Side-chain changes in a minibinder against Avd

The target is the diversity-generating retroelement protein Avd, from Bacillota.

Target sequence: MTKEMTIFKKSKELIDYTFCMTDSSNRFPKKTRFTFVNRMQNLVLDIYQRLLKVNEIPIPERPELQIETISELKALLFLVELSFQQKYINSKQCEVWTGKILDVQHLTAAWLKKSK

Starting binder sequence: NKVSKELEKRAEKALLKYLSLYRKAPEPGEEFEKAREAFQKYLQAEEEGDQEKAENAVKEFEKYIKKIEQ

Here is the predicted structure of the unmutated complex.
Amino acid sequence: MTKEMTIFKKSKELIDYTFCMTDSSNRFPKKTRFTFVNRMQNLVLDIYQRLLKVNEIPIPERPELQIETISELKALLFLVELSFQQKYINSKQCEVWTGKILDVQHLTAAWLKKSK
Amino acid sequence: NKVSKELEKRAEKALLKYLSLYRKAPEPGEEFEKAREAFQKYLQAEEEGDQEKAENAVKEFEKYIKKIEQ
Repeated sequence: MTKEMTIFKKSKELIDYTFCMTDSSNRFPKKTRFTFVNRMQNLVLDIYQRLLKVNEIPIPERPELQIETISELKALLFLVELSFQQKYINSKQCEVWTGKILDVQHLTAAWLKKSK
Repeated sequence: NKVSKELEKRAEKALLKYLSLYRKAPEPGEEFEKAREAFQKYLQAEEEGDQEKAENAVKEFEKYIKKIEQ
């Protein structure tokens, strides 16, 4: 129960930070808006929606969605790494952003272990 | 202003290595948390302009990266 509450809180914090980082025209060029930025924004929304669905289905069905969520988190982590390599974000922003991704990943993985 | 450019580049290279290892790890353990804490110390020292403290934090960060690579 407490971890399920925490996981939704952390997932929303990840959404907030992702939109904060990607809504700035100073960080991400216009050419990246409909591909790179849109992909990251969709990933964090899909992650939250998928976690909501996990909470609504029987325990034996949960692992497939939890694994998908972890896959989406790793994809987002890679895109944040690329954003840092391209200099769209600095080291502090990269650490904060990836920290929020890893917090959700740890909680999702812990939930997966309980559902197996 | 902050810390030397050489140290900043060293820290950025290490950060990229850390992220690559984390992405590939099936179950990130305590060493990843220790590394994360060391990098947070670096960021604080960089903000303070404390070159020695920042160097020590980068060395600590790199130490945990090497442990993870094993």

All structures and binding outcomes here are computed predictions, and none has been measured.

1. The starting design is the first reference, meaning the best design so far. How does a variant with R36H and F39L in helix 2 compare? Prediction: It is much less likely to bind, by the model. Binder Arg36 forms salt bridges with target Glu95 and Asp103, which His36 trades for a hydrogen bond to Asp103 and nearby packing. Leu39 only grazes the target, where Phe39 rested against its Ser91 and Glu95. The binder also shifts position.

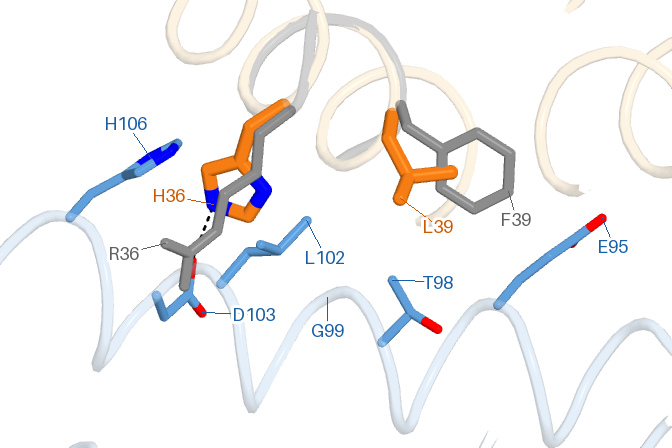
R36H and F39L near target Glu95, Asp103 and His106, with the old binder overlaid on the new pose, old side chains gray, new ones orange and target residues blue. Only one of the repeated predictions is pictured each time, with dashes for its possible hydrogen bonds; the text counts only contacts that most of the models share.

2. What follows from L16A in helix 1? Prediction: A much weaker binder is expected. Binder Leu16 lies against target Phe84 and Gln85, while alanine loses both and only brushes Glu81. A methyl group is probably too small to cover this patch.

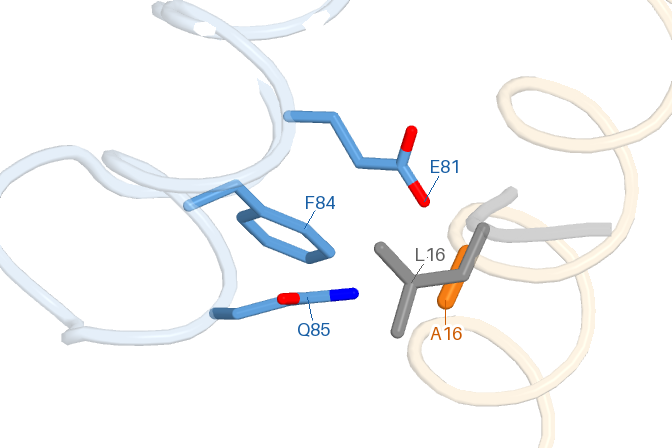
L16A beside target Glu81, Phe84 and Gln85.

3. What do Y18W and R23I, both in helix 1, do together? Prediction: The variant is predicted to bind more tightly and becomes the reference. Binder Tyr18 hardly reaches target Leu102, but the larger Trp18 settles against it and Thr98. Binder Ile23 gives up arginine's salt bridge to target Glu81, keeps Phe78 and adds Leu77, which binder Leu19 and Tyr22 now meet too. Broader nonpolar contact plausibly explains the gain, though neither change can be credited alone.

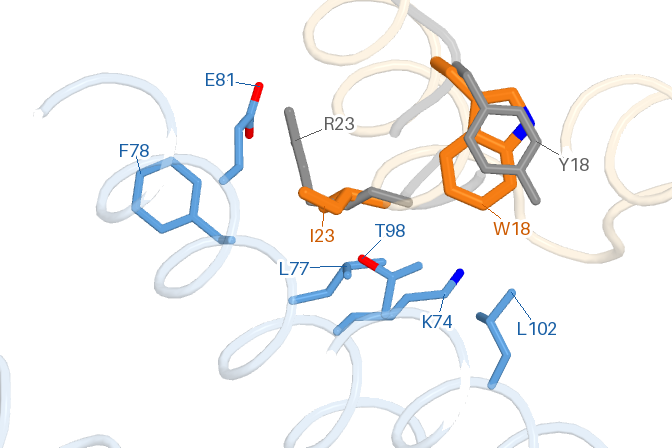
Y18W and R23I with target Leu77, Phe78, Glu81, Thr98 and Leu102.

4. How does the binder fare with W18T in helix 1 and R36M in helix 2? Prediction: It is predicted to bind much more weakly. Binder Thr18 makes no lasting contact where tryptophan covered target Thr98 and Leu102. Binder Met36 cannot form arginine's salt bridge to target Glu95 and offers little packing in return. Either loss could contribute.

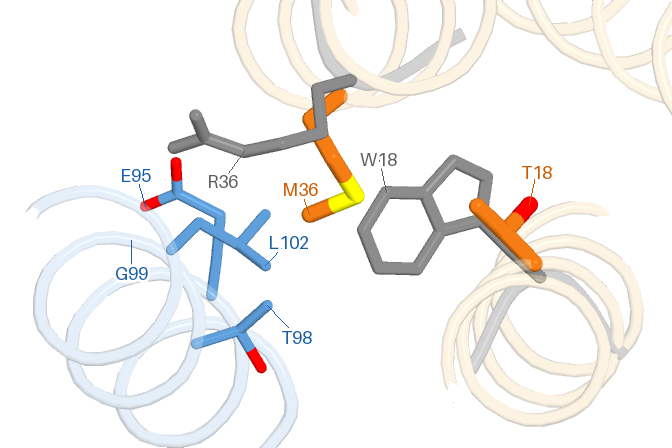
W18T and R36M with target Glu95, Thr98, Gly99 and Leu102.

5. What about R36F alone? Prediction: This variant is expected to be a stronger binder, and it takes over as the reference. The salt bridge to target Glu95 goes, but binder Phe36 lies across target Glu95, Thr98, Gly99 and Leu102. Glycine's lack of a side chain probably leaves room for a flat ring, whose burial seems to be worth more than the charge pair.

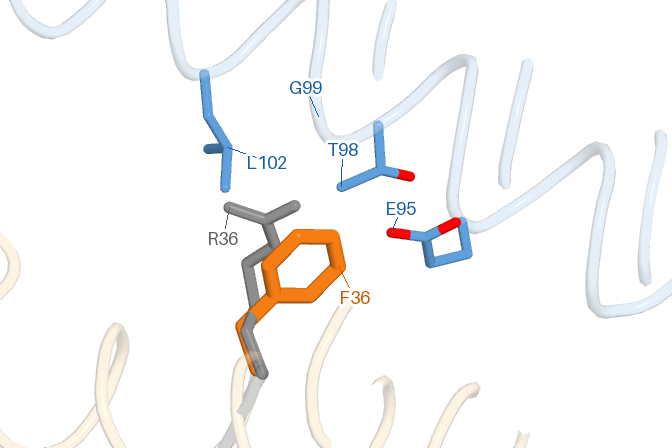
R36F beside target Glu95, Thr98, Gly99 and Leu102.

6. What happens when L16H accompanies F36W? Prediction: By the model, binding is less likely, so the reference stands. Binder His16 keeps leucine's contact with target Phe84, adds Gln85 and hydrogen-bonds to Glu81. Binder Trp36 retains the ring's contacts except for target Gly99. A polar residue at 16 or a bulkier ring at 36 may fit less well despite the new hydrogen bond.

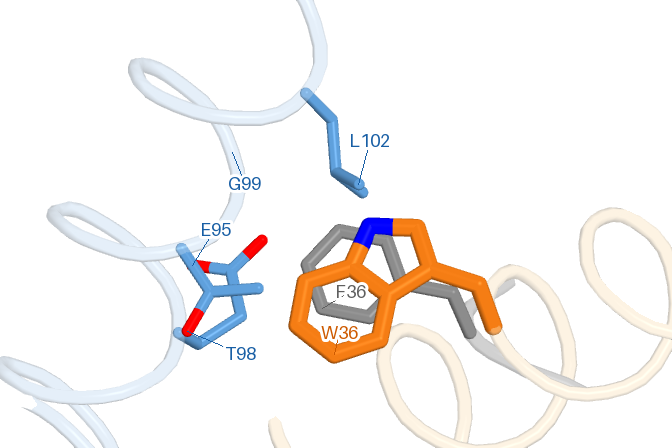
F36W beside target Glu95, Thr98, Gly99 and Leu102.

7. F39T and L43V put smaller side chains on helix 2. What is the result? Prediction: The variant is expected to be a weaker binder. Binder Thr39 only skims target Glu95, against which Phe39 rested. Val43 keeps target Lys92 and Glu95 but loses Ser91. A new salt bridge from binder Glu47 to target Lys92 apparently does not repay the lost packing.

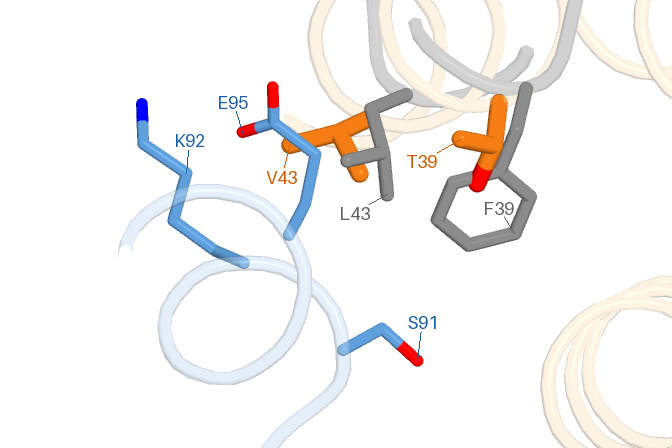
F39T and L43V with target Ser91, Lys92 and Glu95.

8. What comes of L16V with I23R, which restores the original arginine? Prediction: Binding is predicted to be far weaker. Binder Val16 loses target Phe84 and finds no stable partner, while Arg23 leaves target Leu77 and Phe78 to hydrogen-bond with Gln86. The binder sits in a different pose, suggesting that these nonpolar contacts of helix 1 help to position it.

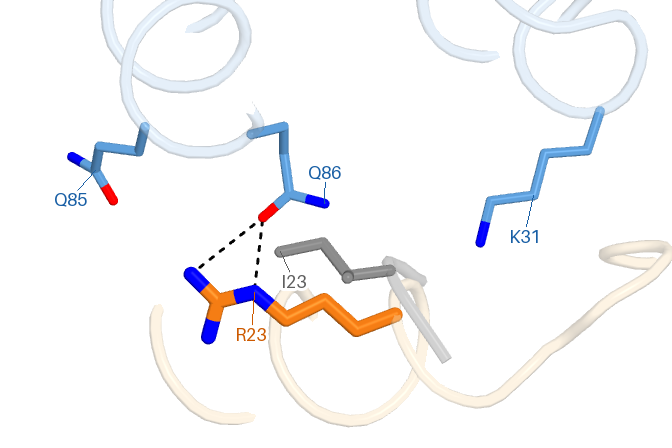
I23R near target Lys31, Gln85 and Gln86, with the old binder overlaid on the new pose.

9. How do A25I in the loop and Q40L in helix 2 affect the design? Prediction: The model makes it much less likely to bind. In the reference, the backbone of binder Ala25 hydrogen-bonds to target Lys74, and binder Gln40 hydrogen-bonds to target Glu95. Leucine's side chain cannot make such a bond, which may matter, but the variant cannot be placed reliably enough to read its contacts.

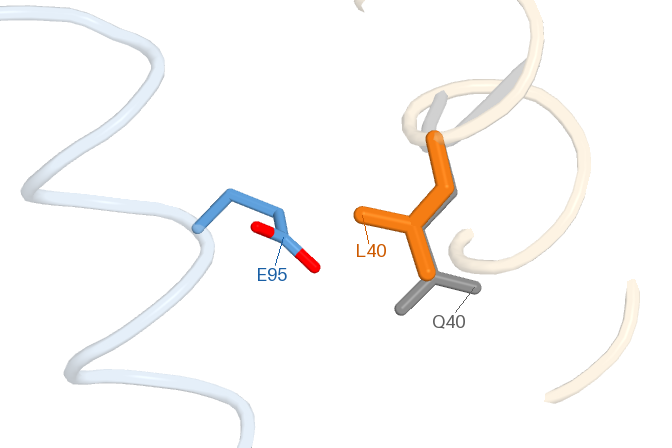
Q40L near target Glu95, with the variant overlaid on the reference pose.

10. What if Y22M in helix 1 is paired with L43V? Prediction: The variant is predicted to bind about as tightly as the reference, which is retained. Binder Met22 meets target Leu77 and Leu102 just as tyrosine does, and Val43 again loses target Ser91. Since valine is tolerated here, F39T becomes the likelier cause of the decline in variant 7.

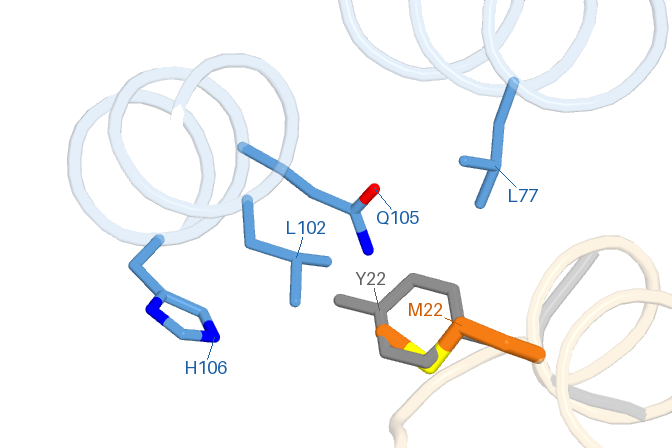
Y22M with target Leu77, Leu102, Gln105 and His106.

11. What is the effect of E33A and Q40E in helix 2? Prediction: The expected result is a far weaker binder. The hydrogen bonds from binder Glu33 to target His106 and from binder Gln40 to target Glu95 disappear. Ala33 instead brushes target Phe34 and Thr35, while Glu40 forms a salt bridge with target Arg39 and touches Ala75, away from its former site. Repulsion between binder Glu40 and target Glu95 is one plausible cause.

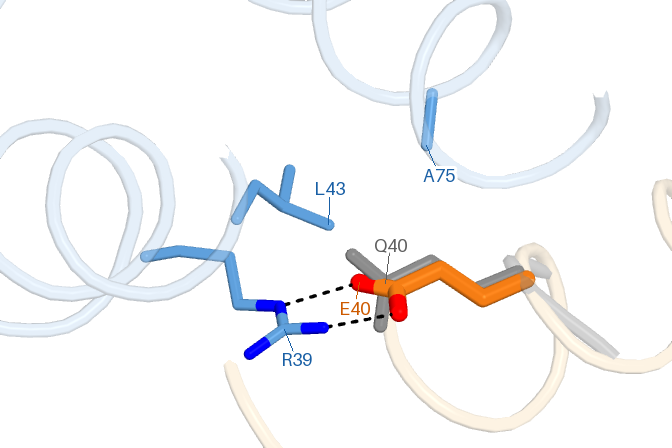
Q40E near target Arg39, Leu43 and Ala75, with the old binder overlaid on the new pose.

12. How does L15F in helix 1 turn out? Prediction: The variant is much less likely to bind, by the model. Binder Phe15 keeps leucine's contacts with target Phe84 and Cys94 and adds Glu95, so the contacts do not explain the drop. The rigid ring may be awkward to accommodate here.

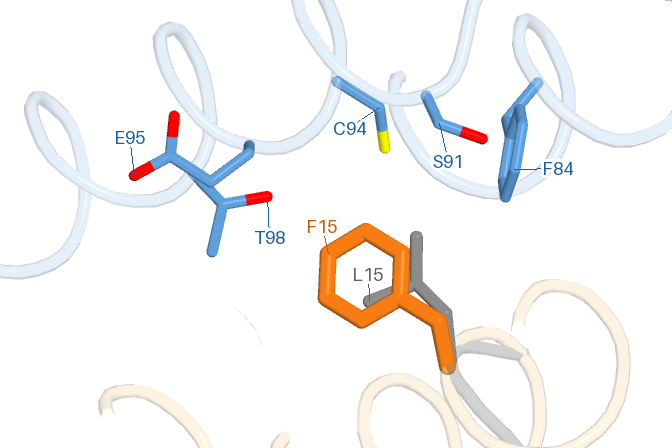
L15F among target Phe84, Ser91, Cys94, Glu95 and Thr98.

13. What does A25Q do in the loop? Prediction: Expected binding is essentially unchanged, and the reference keeps alanine. Both residues hydrogen-bond to target Lys74 through the backbone, which probably explains why this side-chain swap matters so little.

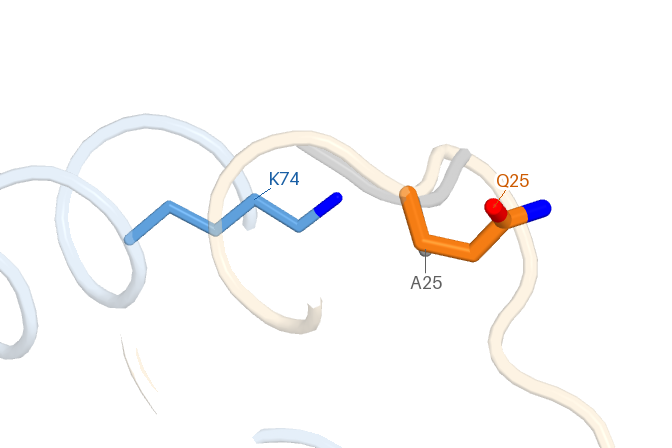
A25Q beside target Lys74.

14. Where do L15M in helix 1 and Q40R in helix 2 lead? Prediction: The binder is predicted to bind more tightly, and both changes enter the reference. Binder Met15 keeps target Phe84 and Cys94 and also reaches Thr98, perhaps because its flexible chain adapts where a ring cannot. Binder Arg40 still lies against target Glu95 but replaces glutamine's hydrogen bond with a salt bridge. Either change, or both, may supply the gain.

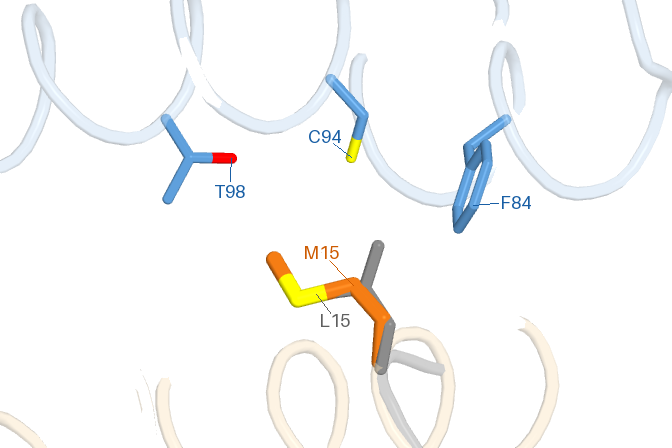
L15M with target Phe84, Cys94 and Thr98.

15. How does a variant with Y22K and R40A compare? Prediction: Binding is far less likely, by the model. Binder Tyr22 covers target Leu77 and Leu102 in the reference, while Arg40 pairs with target Glu95. The variant has no dependable placement, so the explanation is tentative: lysine would bring a charge to a nonpolar patch, and alanine cannot form the salt bridge.

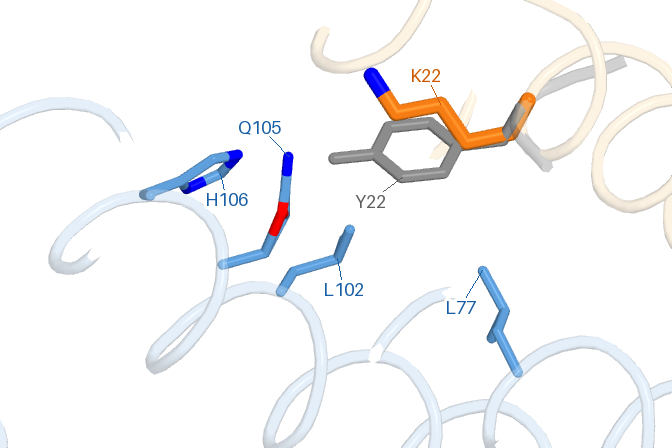
Y22K near target Leu77 and Leu102, with the variant overlaid on the reference pose.

16. What happens with L16N and F36H? Prediction: The variant is predicted to bind more weakly. Binder Asn16 holds on to target Phe84 but loses Gln85. Binder His36 still meets target Glu95 and Leu102 and hydrogen-bonds to Thr98, but no longer covers Gly99. Both sites seem to prefer nonpolar side chains, which cost less to remove from water.

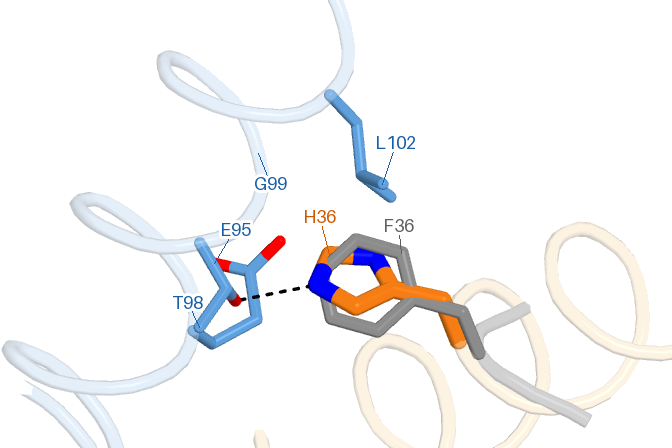
F36H beside target Glu95, Thr98, Gly99 and Leu102.

17. And with L16I and I23V in helix 1? Prediction: The model finds this variant about as likely to bind, and the reference stays. Binder Ile16 preserves the contacts with target Phe84 and Gln85, as Val23 does with target Leu77 and Phe78. Similar aliphatic side chains appear acceptable when they reach the same partners.

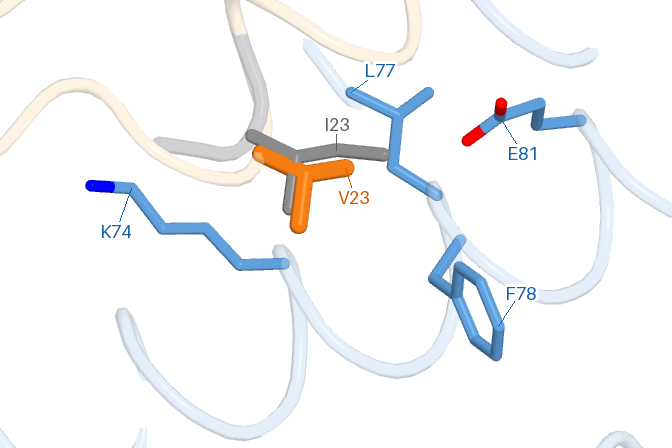
I23V with target Lys74, Leu77, Phe78 and Glu81.

18. What do L16T and W18V do to the same helix? Prediction: They are expected to give a weaker binder. Binder Thr16 touches target Glu81 and Gln85 but gives up Phe84, and Val18 falls short of target Thr98 and Leu102. Binder Leu19 picks up target Thr98, yet Met15 and Phe36 lose some packing. Reduced nonpolar coverage is a likely reason.

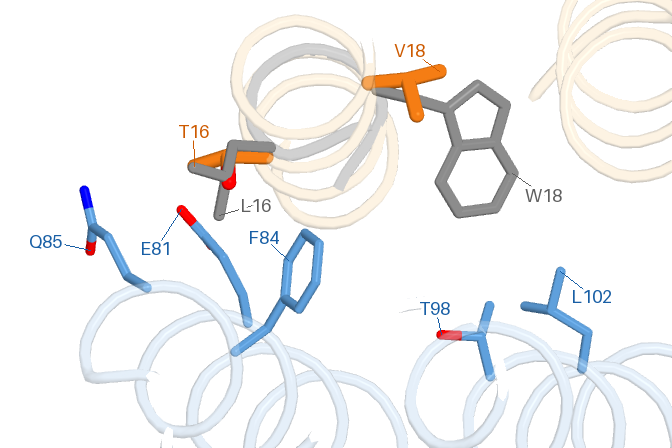
L16T and W18V with target Glu81, Phe84, Gln85, Thr98 and Leu102.

19. What results from Y22I in helix 1 and L43I in helix 2? Prediction: Predicted binding stays about level, and neither change is carried forward. Binder Ile22 keeps target Leu102 but loses Leu77, while Ile43 matches leucine's contacts with target Ser91, Lys92 and Glu95. A salt bridge appears between binder Glu47 and target Lys92, possibly offsetting the loss.

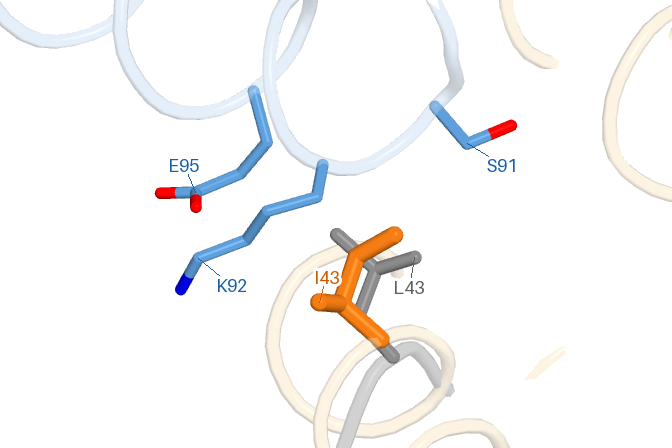
L43I with target Ser91, Lys92 and Glu95.

The best design overall is variant 14, which carries L15M, Y18W, R23I, R36F and Q40R. It is predicted to bind much more tightly than the starting design, and its interface is modelled with confidence.

Final binder sequence: NKVSKELEKRAEKAMLKWLSLYIKAPEPGEEFEKAFEAFRKYLQAEEEGDQEKAENAVKEFEKYIKKIEQ

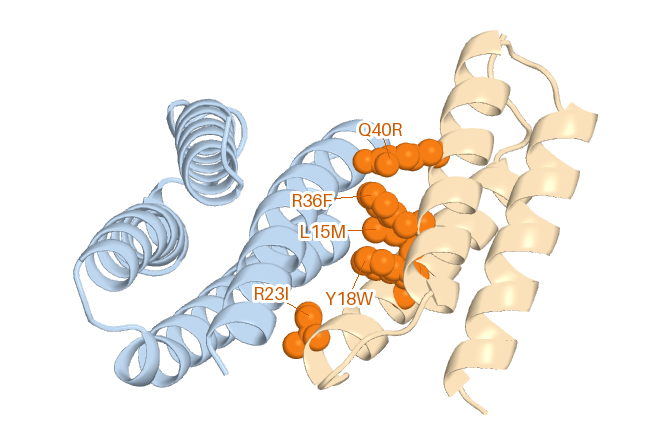
The whole final complex, with the target pale blue, the binder pale orange and the side chains that differ from the start as orange spheres.

Against Avd, the predictions favor a broad, mostly nonpolar face on binder helix 1. Met15 and either leucine or isoleucine at 16 cover the area around target Phe84, and a large ring at 18 reaches target Thr98 and Leu102. Binder Leu19, Tyr22 and Ile23 gather around target Leu77, with methionine or isoleucine tolerated at 22 and valine at 23. Polar links flank this face, from binder Glu12 to target Lys87 and from the backbone of binder Ala25 to target Lys74.

On helix 2, the predictions favor phenylalanine at 36 over target Gly99, the only gain traced to a single change. Binder Phe39, an aliphatic residue at 43 and a hydrogen-bond donor at 40, arginine in the best design, surround target Glu95.

The clearest things to avoid in the binder, by the model, are alanine at 16 and phenylalanine at 15. Paired changes also argue, less directly, against polar residues at 16, small ones at 18 or 39, histidine at 36, positive charge at 22 or 23, and an acidic or nonpolar residue at 40.